The starting design is a 66-residue minibinder that lays a helix and part of a β-sheet against a largely loop-built surface of its target, a metal-dependent hydrolase of the endonuclease/exonuclease/phosphatase family from Alphaproteobacteria. All structures and binding outcomes here come from computer prediction rather than experiment.

Target: MTVTDTGPATGPSPAPSPPAPLRVVSWNVHRGRGGDGRVDPARILSTLGAEVCPAGSADILGLQEADEEVPPHGRILDVAGIEAATGLRSVHDRDGLRWGPRSDGFLGAILFLPPDWGLSHADVIDLPGHCHRGAIAVEARSPAGPVRVICTHLSLGQPLRIVQVRTLVQYAFRRPAMPTILLGDLNEWRPWGGLAFSPRVTGCRLSGPCAPSFPVGRPILPLDRILCDRPGAVTGFEVLDGRGIRAASDHRPIRARVAPFGPADRSGGAAT

Starting binder: MKPVVREYEEGDKRILEADLTDLSERSRRAYVALIRRFVKRFSEDSDLEVVLVKSGDKVRLAIIYR

The two are predicted to dock like this:
């Protein structure tokens, strides 16, 4: 009987190679205010292109503090320039994902994804509190499979941060099951995650490595995180540094690789 | 959890630290002031302590918490 390359093998086929991890970048851009106290948002664009997120280097870019702080939360960045420099596309062109017609995103959050990822669902979430905190949540078809990405900027106080994380977890539980990436300035300075990232308090285990990202000159607080609800999925975590980075914001950008699909998950996503 | 942060325990306390040895005294004072001002904004975590620790030639800022 033929066991050629023209038909199915009679023995077990080799397992397919795991898909490449998703490359994730997050940066609190501090409304373009650098360490010199000057507001110069053009430094954000130039630094994204040169040091942080050049074209071909990332799949997911999340920005925080990327608008005017008061209504109408006007744009402060050259979003089209960022798209050109990074090769990524803002998700906020889709209807209803901006705070208002003069905004680029939602309450300081702007999320960028590859233009060829299909978006199956997207929402903005006005988080509890009086400090103008929000999130952008998208469900996208990545090359590795469906993924939920949540970009946010959480509050400084732990009690309010707990309520905000619980809000995001409840949102995600009401959606179809898929791996979830939470990224942004989470304002959680405790390396172990505090109560806001305790699964007993929030109902979901979101985990990832951390390292100090604030203040930009000599970091000591790990405020910026990339977390996933799949254990061990977040690897290669780095806090970026550079001359442009130090000039452009009071936070350093972070990046990581996320492989949210294990071998069992890739066989059809049967787990719920 | 497996954090990539310089954190260690000393008794029942946890410590985050930054090495300031290469900074001038003026830069050290500015850094301490910045950290103290920012930590004050976490008012719900008012049990944080910010200290400057000198040992031989080494100078460290420590944030101590439980």
């Amino acid at each position: 009987m033929t066991v050629t390359d023209t038909g199915p093998a009679t023995g077990p086929s080799p397992a397919p190679s795991p898909p490449a991890p998703l490359r994730v970048v997050s940066w609190n851009v501090h409304r373009g205010r650098g360490g010199d106290g000057r507001v110069d948002p053009a430094r954000i664009l130039s630094t994204l292109g040169a040091e942080v997120c050049p074209a071909g280097s990332a799949d997911i870019l999340g920005l925080q503090e990327a608008d005017e702080e008061v209504p109408p939360h006007g744009r402060i960045l050259d979003v089209a320039g960022i798209e050109a420099a990074t090769g990524l596309r803002s998700v906020h062109d889709r209807d209803g994902l901006r705070w208002g017609p003069r905004s680029d995103g939602f309450l300081g959050a702007i999320l960028f994804l590859p233009p060829d990822w299909g978006l199956s669902h997207a929402d903005v979430i006005d988080l509890p509190g009086h400090c103008h905190r929000g999130a952008i949540a998208v469900e996208a078809r990545s090359p590795a499979g469906p993924v939920r990405v949540i970009c946010t900027h959480l509050s400084l106080g732990q009690p309010l941060r707990i309520v905000q994380v619980r809000t995001l977890v409840q949102y995600a539980f009401r959606r179809p099951a898929m791996p979830t990436i939470l990224l942004g300035d989470l304002n959680e300075w405790r390396p172990w995650g505090g109560l806001a990232f305790s699964p007993r308090v929030t109902g979901c285990r979101l985990s990832g490595p951390c390292a100090p990202s604030f203040p930009v000159g000599r970091p000591i607080l790990p405020l910026d995180r990339i977390l996933c609800d799949r254990p061990g999925a977040v690897t290669g975590f780095e806090v970026l540094d550079g001359r442009g980075i130090r000039a452009a914001s009071d936070h350093r950008p972070i990046r990581a690789r996320v492989a949210p699909f294990g071998p069992a998950d890739r066989s059809g996503g049967a787990a719920t | 959890m497996k954090p990539v942060v310089r954190e260690y325990e000393e008794g029942d306390k946890r410590i985050l630290e930054a090495d300031l040895t290469d900074l001038s005294e003026r830069s050290r004072r500015a850094y301490v002031a910045l950290i103290r001002r920012f930590v004050k904004r976490f008012s719900e975590d008012s049990d944080l302590e910010v200290v400057l620790v000198k040992s031989g030639d080494k100078v460290r800022l420590a944030i101590i918490y439980r």

The binder's helix faces the target's Leu156, Trp189, Phe214, Pro215, Leu221 and Leu223, while its strands cover Pro191, Trp192 and Ile220. At the edges, binder Asp22 and Asp45 form salt bridges with target Arg218 and Arg190. Each round mutates the incumbent, the best design so far. Mutated residues always belong to the binder, and the partners they touch to the target.

## Round 1: Leu23Ala/Tyr31Phe/Phe42Leu

Leu23 and Tyr31 lie against the target's Arg218, with Tyr31 also hydrogen-bonding to its backbone. Phe42, in the helix, touches Leu156 and Trp189.

The mutations are predicted to weaken binding sharply, leaving no reliable pose. Losing both the tyrosine hydroxyl and the leucine's bulk may loosen the hold on Arg218, though the effects cannot be separated.

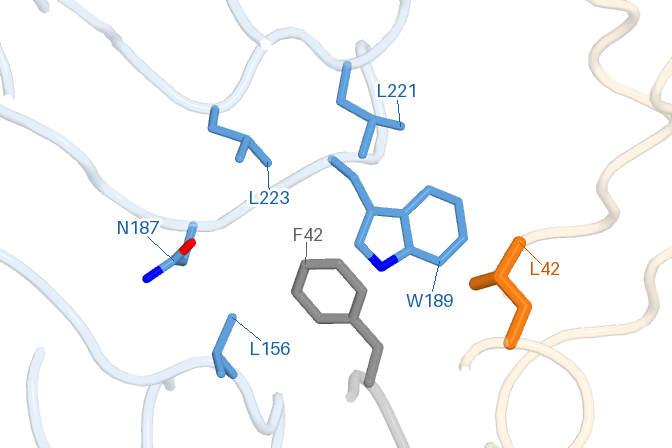
Phe42Leu, overlaid on the incumbent's pose near Leu156 and Trp189, with the old side chain gray, the new one orange and target residues blue. Only one of the repeated predictions is pictured each time, with dashes for its possible hydrogen bonds; some don't hold up in repeat predictions, and the text doesn't count them.

## Round 2: Leu20Met/Phe38Pro/Glu44Lys

Loop residues Leu20 and Glu44 only graze Arg218 and Gly157, respectively. Phe38 reaches from the helix to Phe214, Leu221 and Leu223.

The modelled interface deteriorates badly, and the binder finds no convincing position. Proline is the natural suspect, since it removes a large hydrophobic ring and tends to disrupt helices.

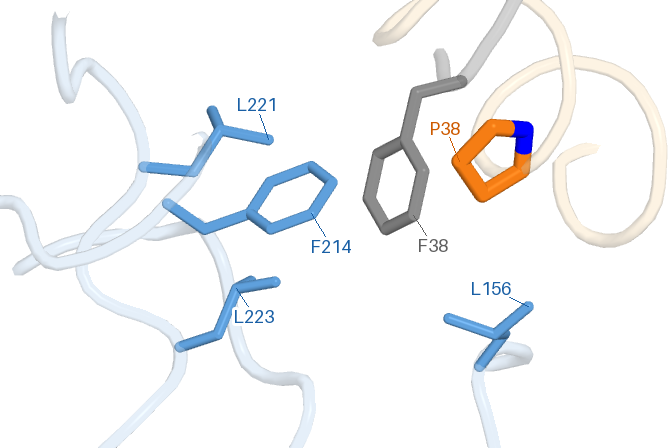
Phe38Pro beside the target's Phe214, Leu221 and Leu223.

## Round 3: Arg14His/Tyr31Asn/Asp45Asn

Arg14, on the second strand, rests on Trp192. Tyr31 holds the Arg218 backbone, and Asp45 pairs with Arg190.

Predicted binding is far weaker, with no trustworthy placement. Asn45 lacks the charge for a salt bridge, and the other replacements have less reach, so any of them could contribute.

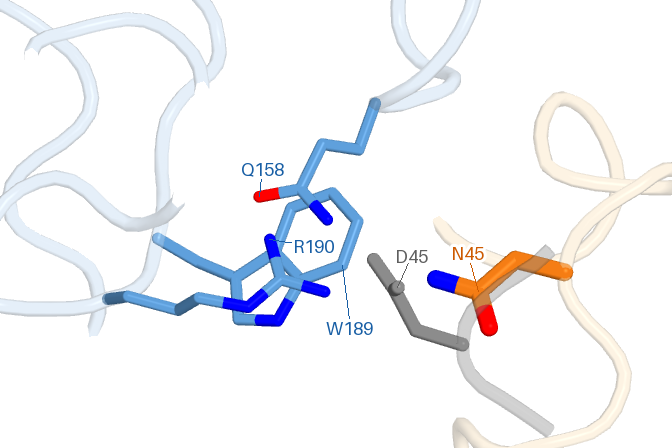
Asp45Asn near the target's Gln158, Trp189 and Arg190.

## Round 4: Leu16Gln/Phe38Met

Leu16 meets Pro191 from the second strand, while Phe38 fills the hydrophobic patch around Phe214.

This pair is predicted to weaken binding greatly, and the docking becomes uncertain. A polar amide and a flexible methionine are probably poor substitutes on these nonpolar surfaces.

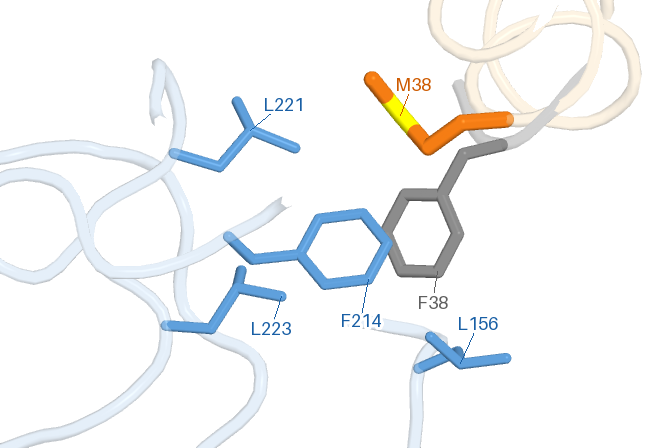
Phe38Met, overlaid on the incumbent's pose beside the target's Phe214, Leu221 and Leu223.

## Round 5: Asp22Asn/Leu34Glu

Asp22 supplies the salt bridge to Arg218, and Leu34, in the helix, leans on Pro215.

The modelled interface deteriorates. Glu34 still reaches Pro215, but neutral Asn22 has no lasting partner. Binder Asp19 also loses its backbone hydrogen bond to Arg218, and Phe38 slips off Leu221 and Leu223, suggesting that the disturbance spreads beyond the mutated sites.

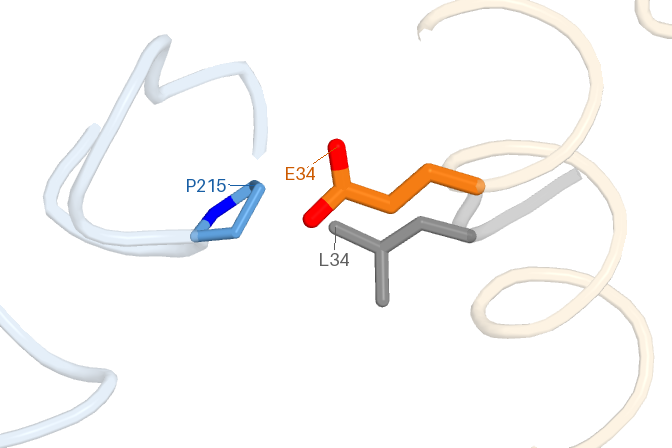
Leu34Glu next to the target's Pro215.

## Round 6: Leu23Met/Phe38Trp

Leu23 flanks Arg218 from a loop, and Phe38 spans Phe214, Leu221 and Leu223.

Binding is predicted to weaken substantially. Met23 keeps the Arg218 contact, whereas Trp38 retains only Phe214. The larger ring may be unable to settle against the target's leucines.

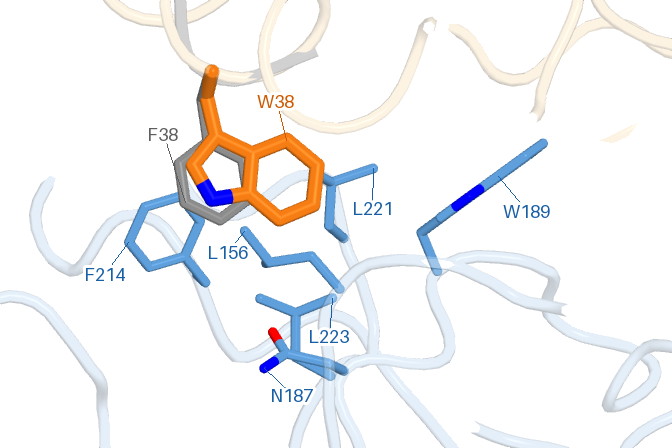
Phe38Trp among the target's Phe214, Leu221 and Leu223.

## Round 7: Glu17Pro/Leu23Val/Tyr65Phe

Glu17 brushes Ile220 from the second strand, Leu23 touches Arg218, and Tyr65, on the fourth strand, lies against Trp189.

The modelled interface deteriorates severely, with no dependable pose to inspect. Proline lacks the backbone NH used in strand pairing and may disturb the sheet, although the shorter Val23 or the missing hydroxyl could also matter.

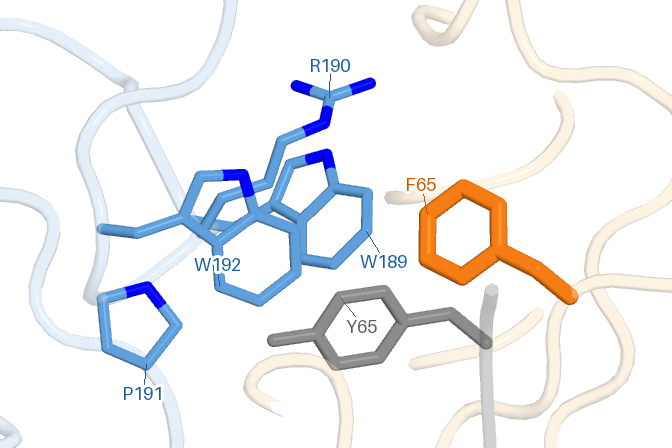
Tyr65Phe near the target's Trp189, Arg190 and Trp192.

## Round 8: Val4Ile/Leu16Ala

Val4, just before the first strand, contacts Ala211. Leu16 covers Pro191.

Together the mutations are predicted to weaken binding. Ile4 makes no persistent contact, and Ala16 only skims Ile220. Binder Glu7 leaves Pro191 too. Phe38 picks up Leu156 and Tyr65 picks up Trp192, but these gains apparently cannot offset the losses along the sheet.

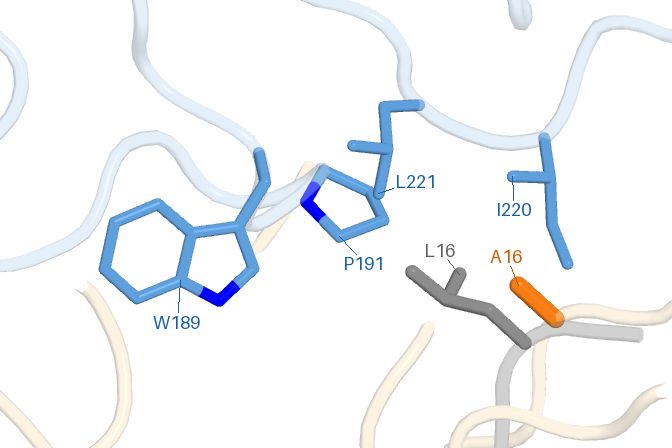
Leu16Ala with the target's Pro191 and Ile220.

## Round 9: Ala18Leu/Asp19Tyr

On the second strand, Ala18 sits against Ile220 and Asp19 makes a backbone hydrogen bond to Arg218.

A large loss of binding is predicted, and no clear pose emerges. Backbone bonding needs a close approach, which the bulkier side chains may obstruct.

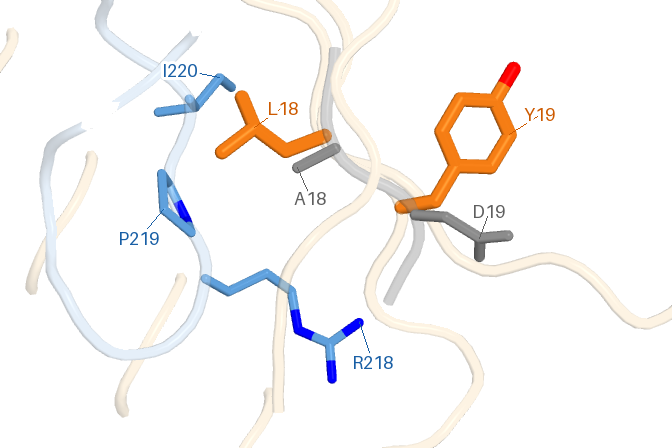
Ala18Leu and Asp19Tyr, overlaid on the incumbent's pose beside the target's Arg218, Pro219 and Ile220.

## Round 10: Arg14Asp/Ala18Ser/Tyr31Trp

Arg14 touches Trp192, Ala18 touches Ile220, and Tyr31 both contacts and hydrogen-bonds to Arg218.

The modelled interface is much worse, and the binder's placement is unresolved. Aspartate suits an aromatic face less well than arginine, serine brings polarity to Ile220, and tryptophan cannot reproduce tyrosine's hydroxyl. Which matters most is unclear.

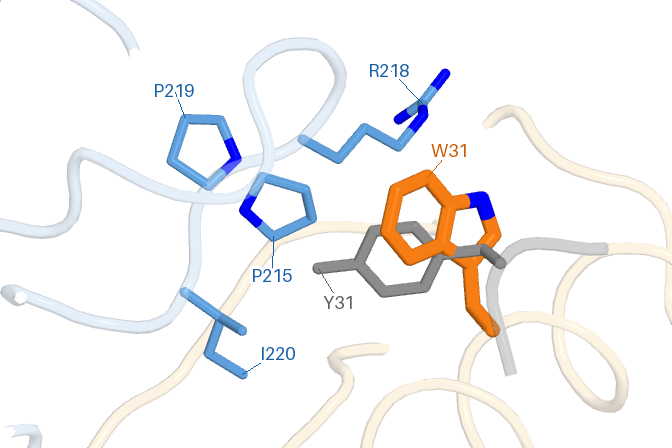
Tyr31Trp near the target's Pro215 and Arg218.

## Round 11: Glu7Gln/Leu16Val

Glu7 and Leu16 approach Pro191 from neighboring strands.

Predicted binding weakens. Gln7 hardly reaches Pro191, and Val16 keeps just a glancing contact with Ile220. Binder Phe38 gains Trp189, and Tyr65 gains Arg190 and a hydrogen bond to the Trp189 backbone, while Arg41 loses Leu156. Valine is hydrophobic but, like alanine, seems too short here.

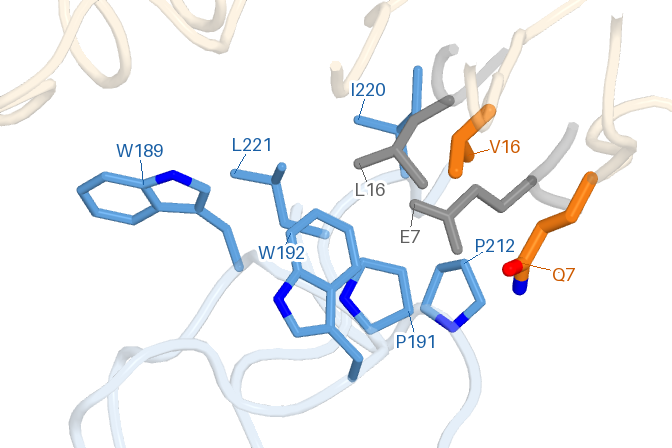
Leu16Val and Glu7Gln around the target's Pro191 and Ile220.

## Round 12: Leu23Met/Phe42Leu

Leu23 borders Arg218, and Phe42 lies against Leu156 and Trp189.

The modelled interface improves, and this design becomes the incumbent. Both new residues keep their predecessors' partners, while binder Phe38 adds Leu156 and Asp45 adds Gly157. The smaller Leu42 may let the helix settle closer, though neither mutation is tested alone. Both also appeared in losing designs, which casts suspicion on their companions in rounds 1 and 6.

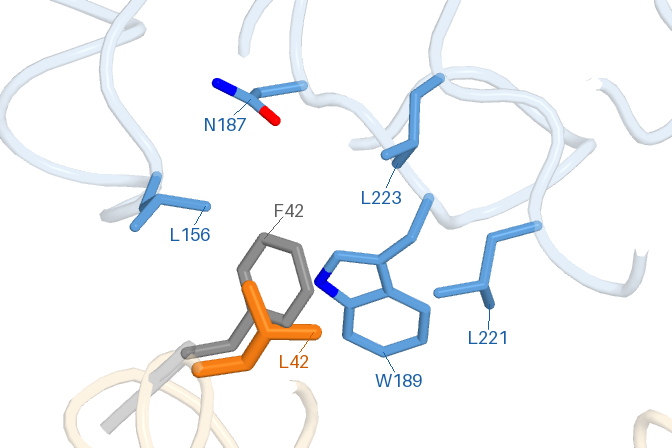
Phe42Leu beside the target's Leu156 and Trp189.

## Round 13: Glu7Ser/Ile15Val

Glu7 lies on Pro191, whereas Ile15, on the second strand, has no regular contact with the target.

The pair is predicted to weaken binding markedly. Ser7 only grazes Pro191 and Val15 stays out of the interface, while binder Val4 gains Arg218 and Leu16 gains Trp189. Reduced cover on Pro191 may contribute, but the contacts hardly explain so large a drop.

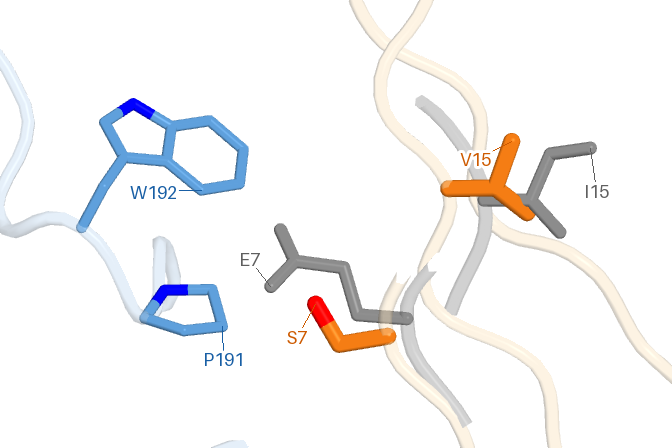
Glu7Ser and Ile15Val with the target's Pro191 and Trp192.

## Round 14: Glu7Ser/Leu16Gln

Glu7 and Leu16 share the surface of Pro191 in the incumbent.

The modelled interface deteriorates steeply. Ser7 again falls short, although Gln16 touches Pro191 and Ile220 and hydrogen-bonds to the Ile220 backbone. Binder Val4 gains Arg218 and Tyr65 gains Trp192. Extra contacts need not help: burying an amide may cost more than its hydrogen bond repays.

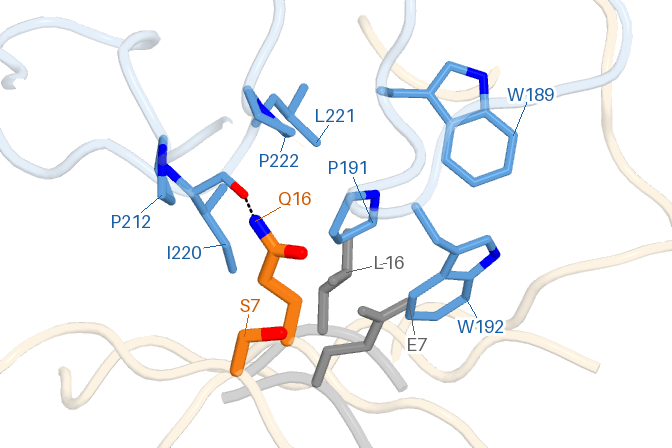
Leu16Gln and Glu7Ser near the target's Pro191 and Ile220.

## Round 15: Phe38Thr/Ser55Asp

Phe38 now contacts Leu156, Phe214, Leu221 and Leu223. Ser55, on the third strand, has no stable target partner.

Binding is predicted to weaken greatly. Thr38 keeps Phe214 and Leu221 but misses Leu156 and Leu223, and Asp55 remains unengaged. Binder Asp45 loses Gly157 and a hydrogen bond to the Gln158 backbone, while Val4, Ile35 and Leu42 gain contacts. Threonine probably leaves the hydrophobic patch underfilled.

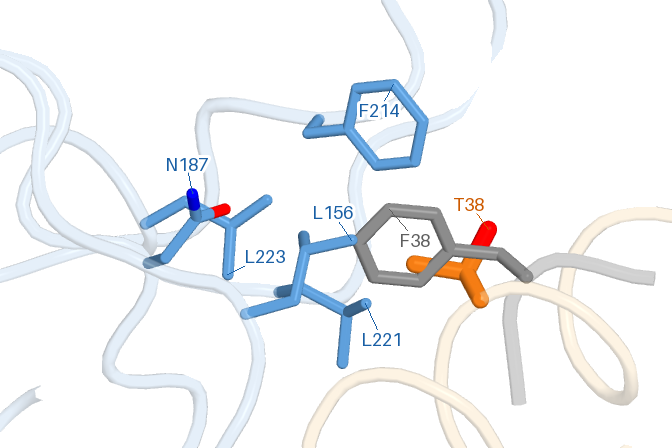
Phe38Thr facing the target's Leu156, Phe214, Leu221 and Leu223.

## Round 16: Ala18Leu/Asp22Glu/Ile63Met

Ala18 and the fourth strand's Ile63 both touch Ile220, and Asp22 pairs with Arg218.

The modelled interface deteriorates considerably. Met63 adds Leu221 and binder Glu44 reaches Pro159, but Leu18 only brushes Arg218 and Ile220, and Asp45 loses Gly157 and Gln158. Glu22 drops the salt bridge despite keeping the charge. Either aspartate's length matters, or Leu18 pushes this region out of alignment.

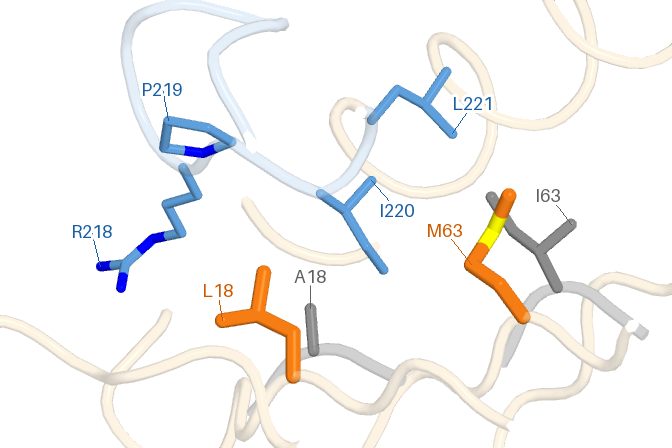
Ile63Met and Ala18Leu around the target's Arg218, Ile220 and Leu221.

## Round 17: Ile15Val/Met23Tyr/Ile63Leu

Ile15 is outside the interface, Met23 lies along Arg218, and Ile63 meets Ile220.

These mutations are predicted to strengthen binding, and all are carried into the new incumbent. Tyr23 stays on Arg218, Leu63 spans Ile220 and Leu221, and Val15 remains uninvolved. Binder Val4 and Val5 gain Arg218, with Val5 leaving Pro212. An aromatic ring suits arginine's flat, charged tip, and leucine may fit the hydrophobic surface better, but the credit cannot be divided.

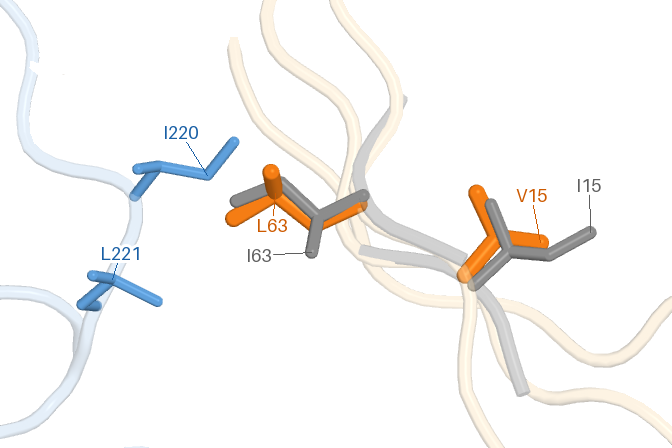
Ile63Leu and Ile15Val with the target's Ile220 and Leu221.

## Round 18: Val5Ser/Leu16Gln/Phe38Met

In the incumbent, Val5 touches Arg218 and Ile220, Leu16 touches Pro191 and Ile220, and Phe38 fills the patch from Leu156 to Phe214.

Predicted binding falls sharply. Ser5 moves to Pro212 and hydrogen-bonds to the Pro219 backbone, while Gln16 keeps Pro191 and bonds to the Ile220 backbone. Met38 holds only Phe214. Binder Ile35 and Tyr65 gain contacts, but Leu63 loses Leu221 and Asp45 loses Gln158. The new hydrogen bonds seem a poor trade for hydrophobic packing.

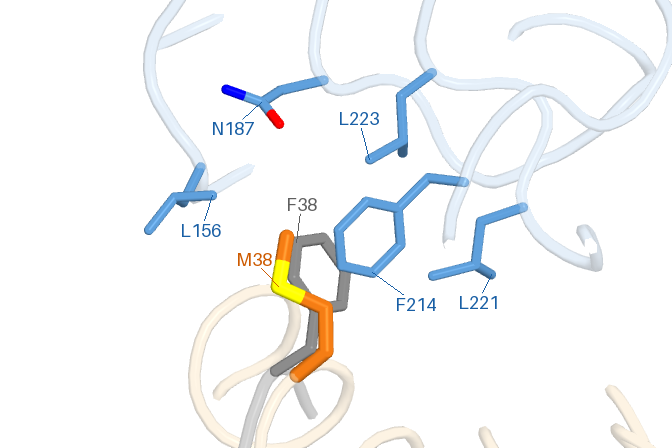
Phe38Met near the target's Leu156, Phe214, Leu221 and Leu223.

## What the predictions favor

The best design overall comes from round 17 and differs from the start by Ile15Val/Leu23Tyr/Phe42Leu/Ile63Leu. Its interface is confidently modelled, and it is predicted to bind more strongly than the starting design.

Final binder: MKPVVREYEEGDKRVLEADLTDYSERSRRAYVALIRRFVKRLSEDSDLEVVLVKSGDKVRLALIYR

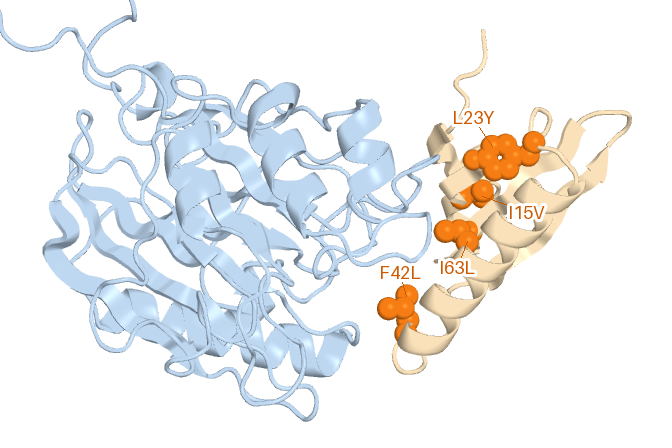
The final complex, with the target pale blue, the binder pale orange and side chains that differ from the start as orange spheres.

Because mutations always came in groups, these preferences are inferences. The predictions favor a hydrophobic center built on binder Phe38, which covers the target's Leu156, Phe214, Leu221 and Leu223. Every design with proline, methionine, tryptophan or threonine there fares far worse. Leucines suit the surrounding binder positions: 42 against Leu156 and Trp189, 63 against Ile220 and Leu221, and 16 against Pro191 and Ile220, where shorter or polar replacements appear only in losing designs.

Around the target's Arg218, the models favor a long or aromatic side chain at binder position 23, Tyr31 with its hydroxyl, aspartate at 22 and a small Ala18 beside the backbone hydrogen bond from Asp19. Across the interface, they favor keeping binder Glu7 on Pro191, Arg14 on Trp192 and Asp45 paired with Arg190. The changes to avoid are prolines in the helix or strands, extra bulk at position 18, loss of either salt bridge, and polar side chains in place of hydrophobic packing, even when they add a hydrogen bond.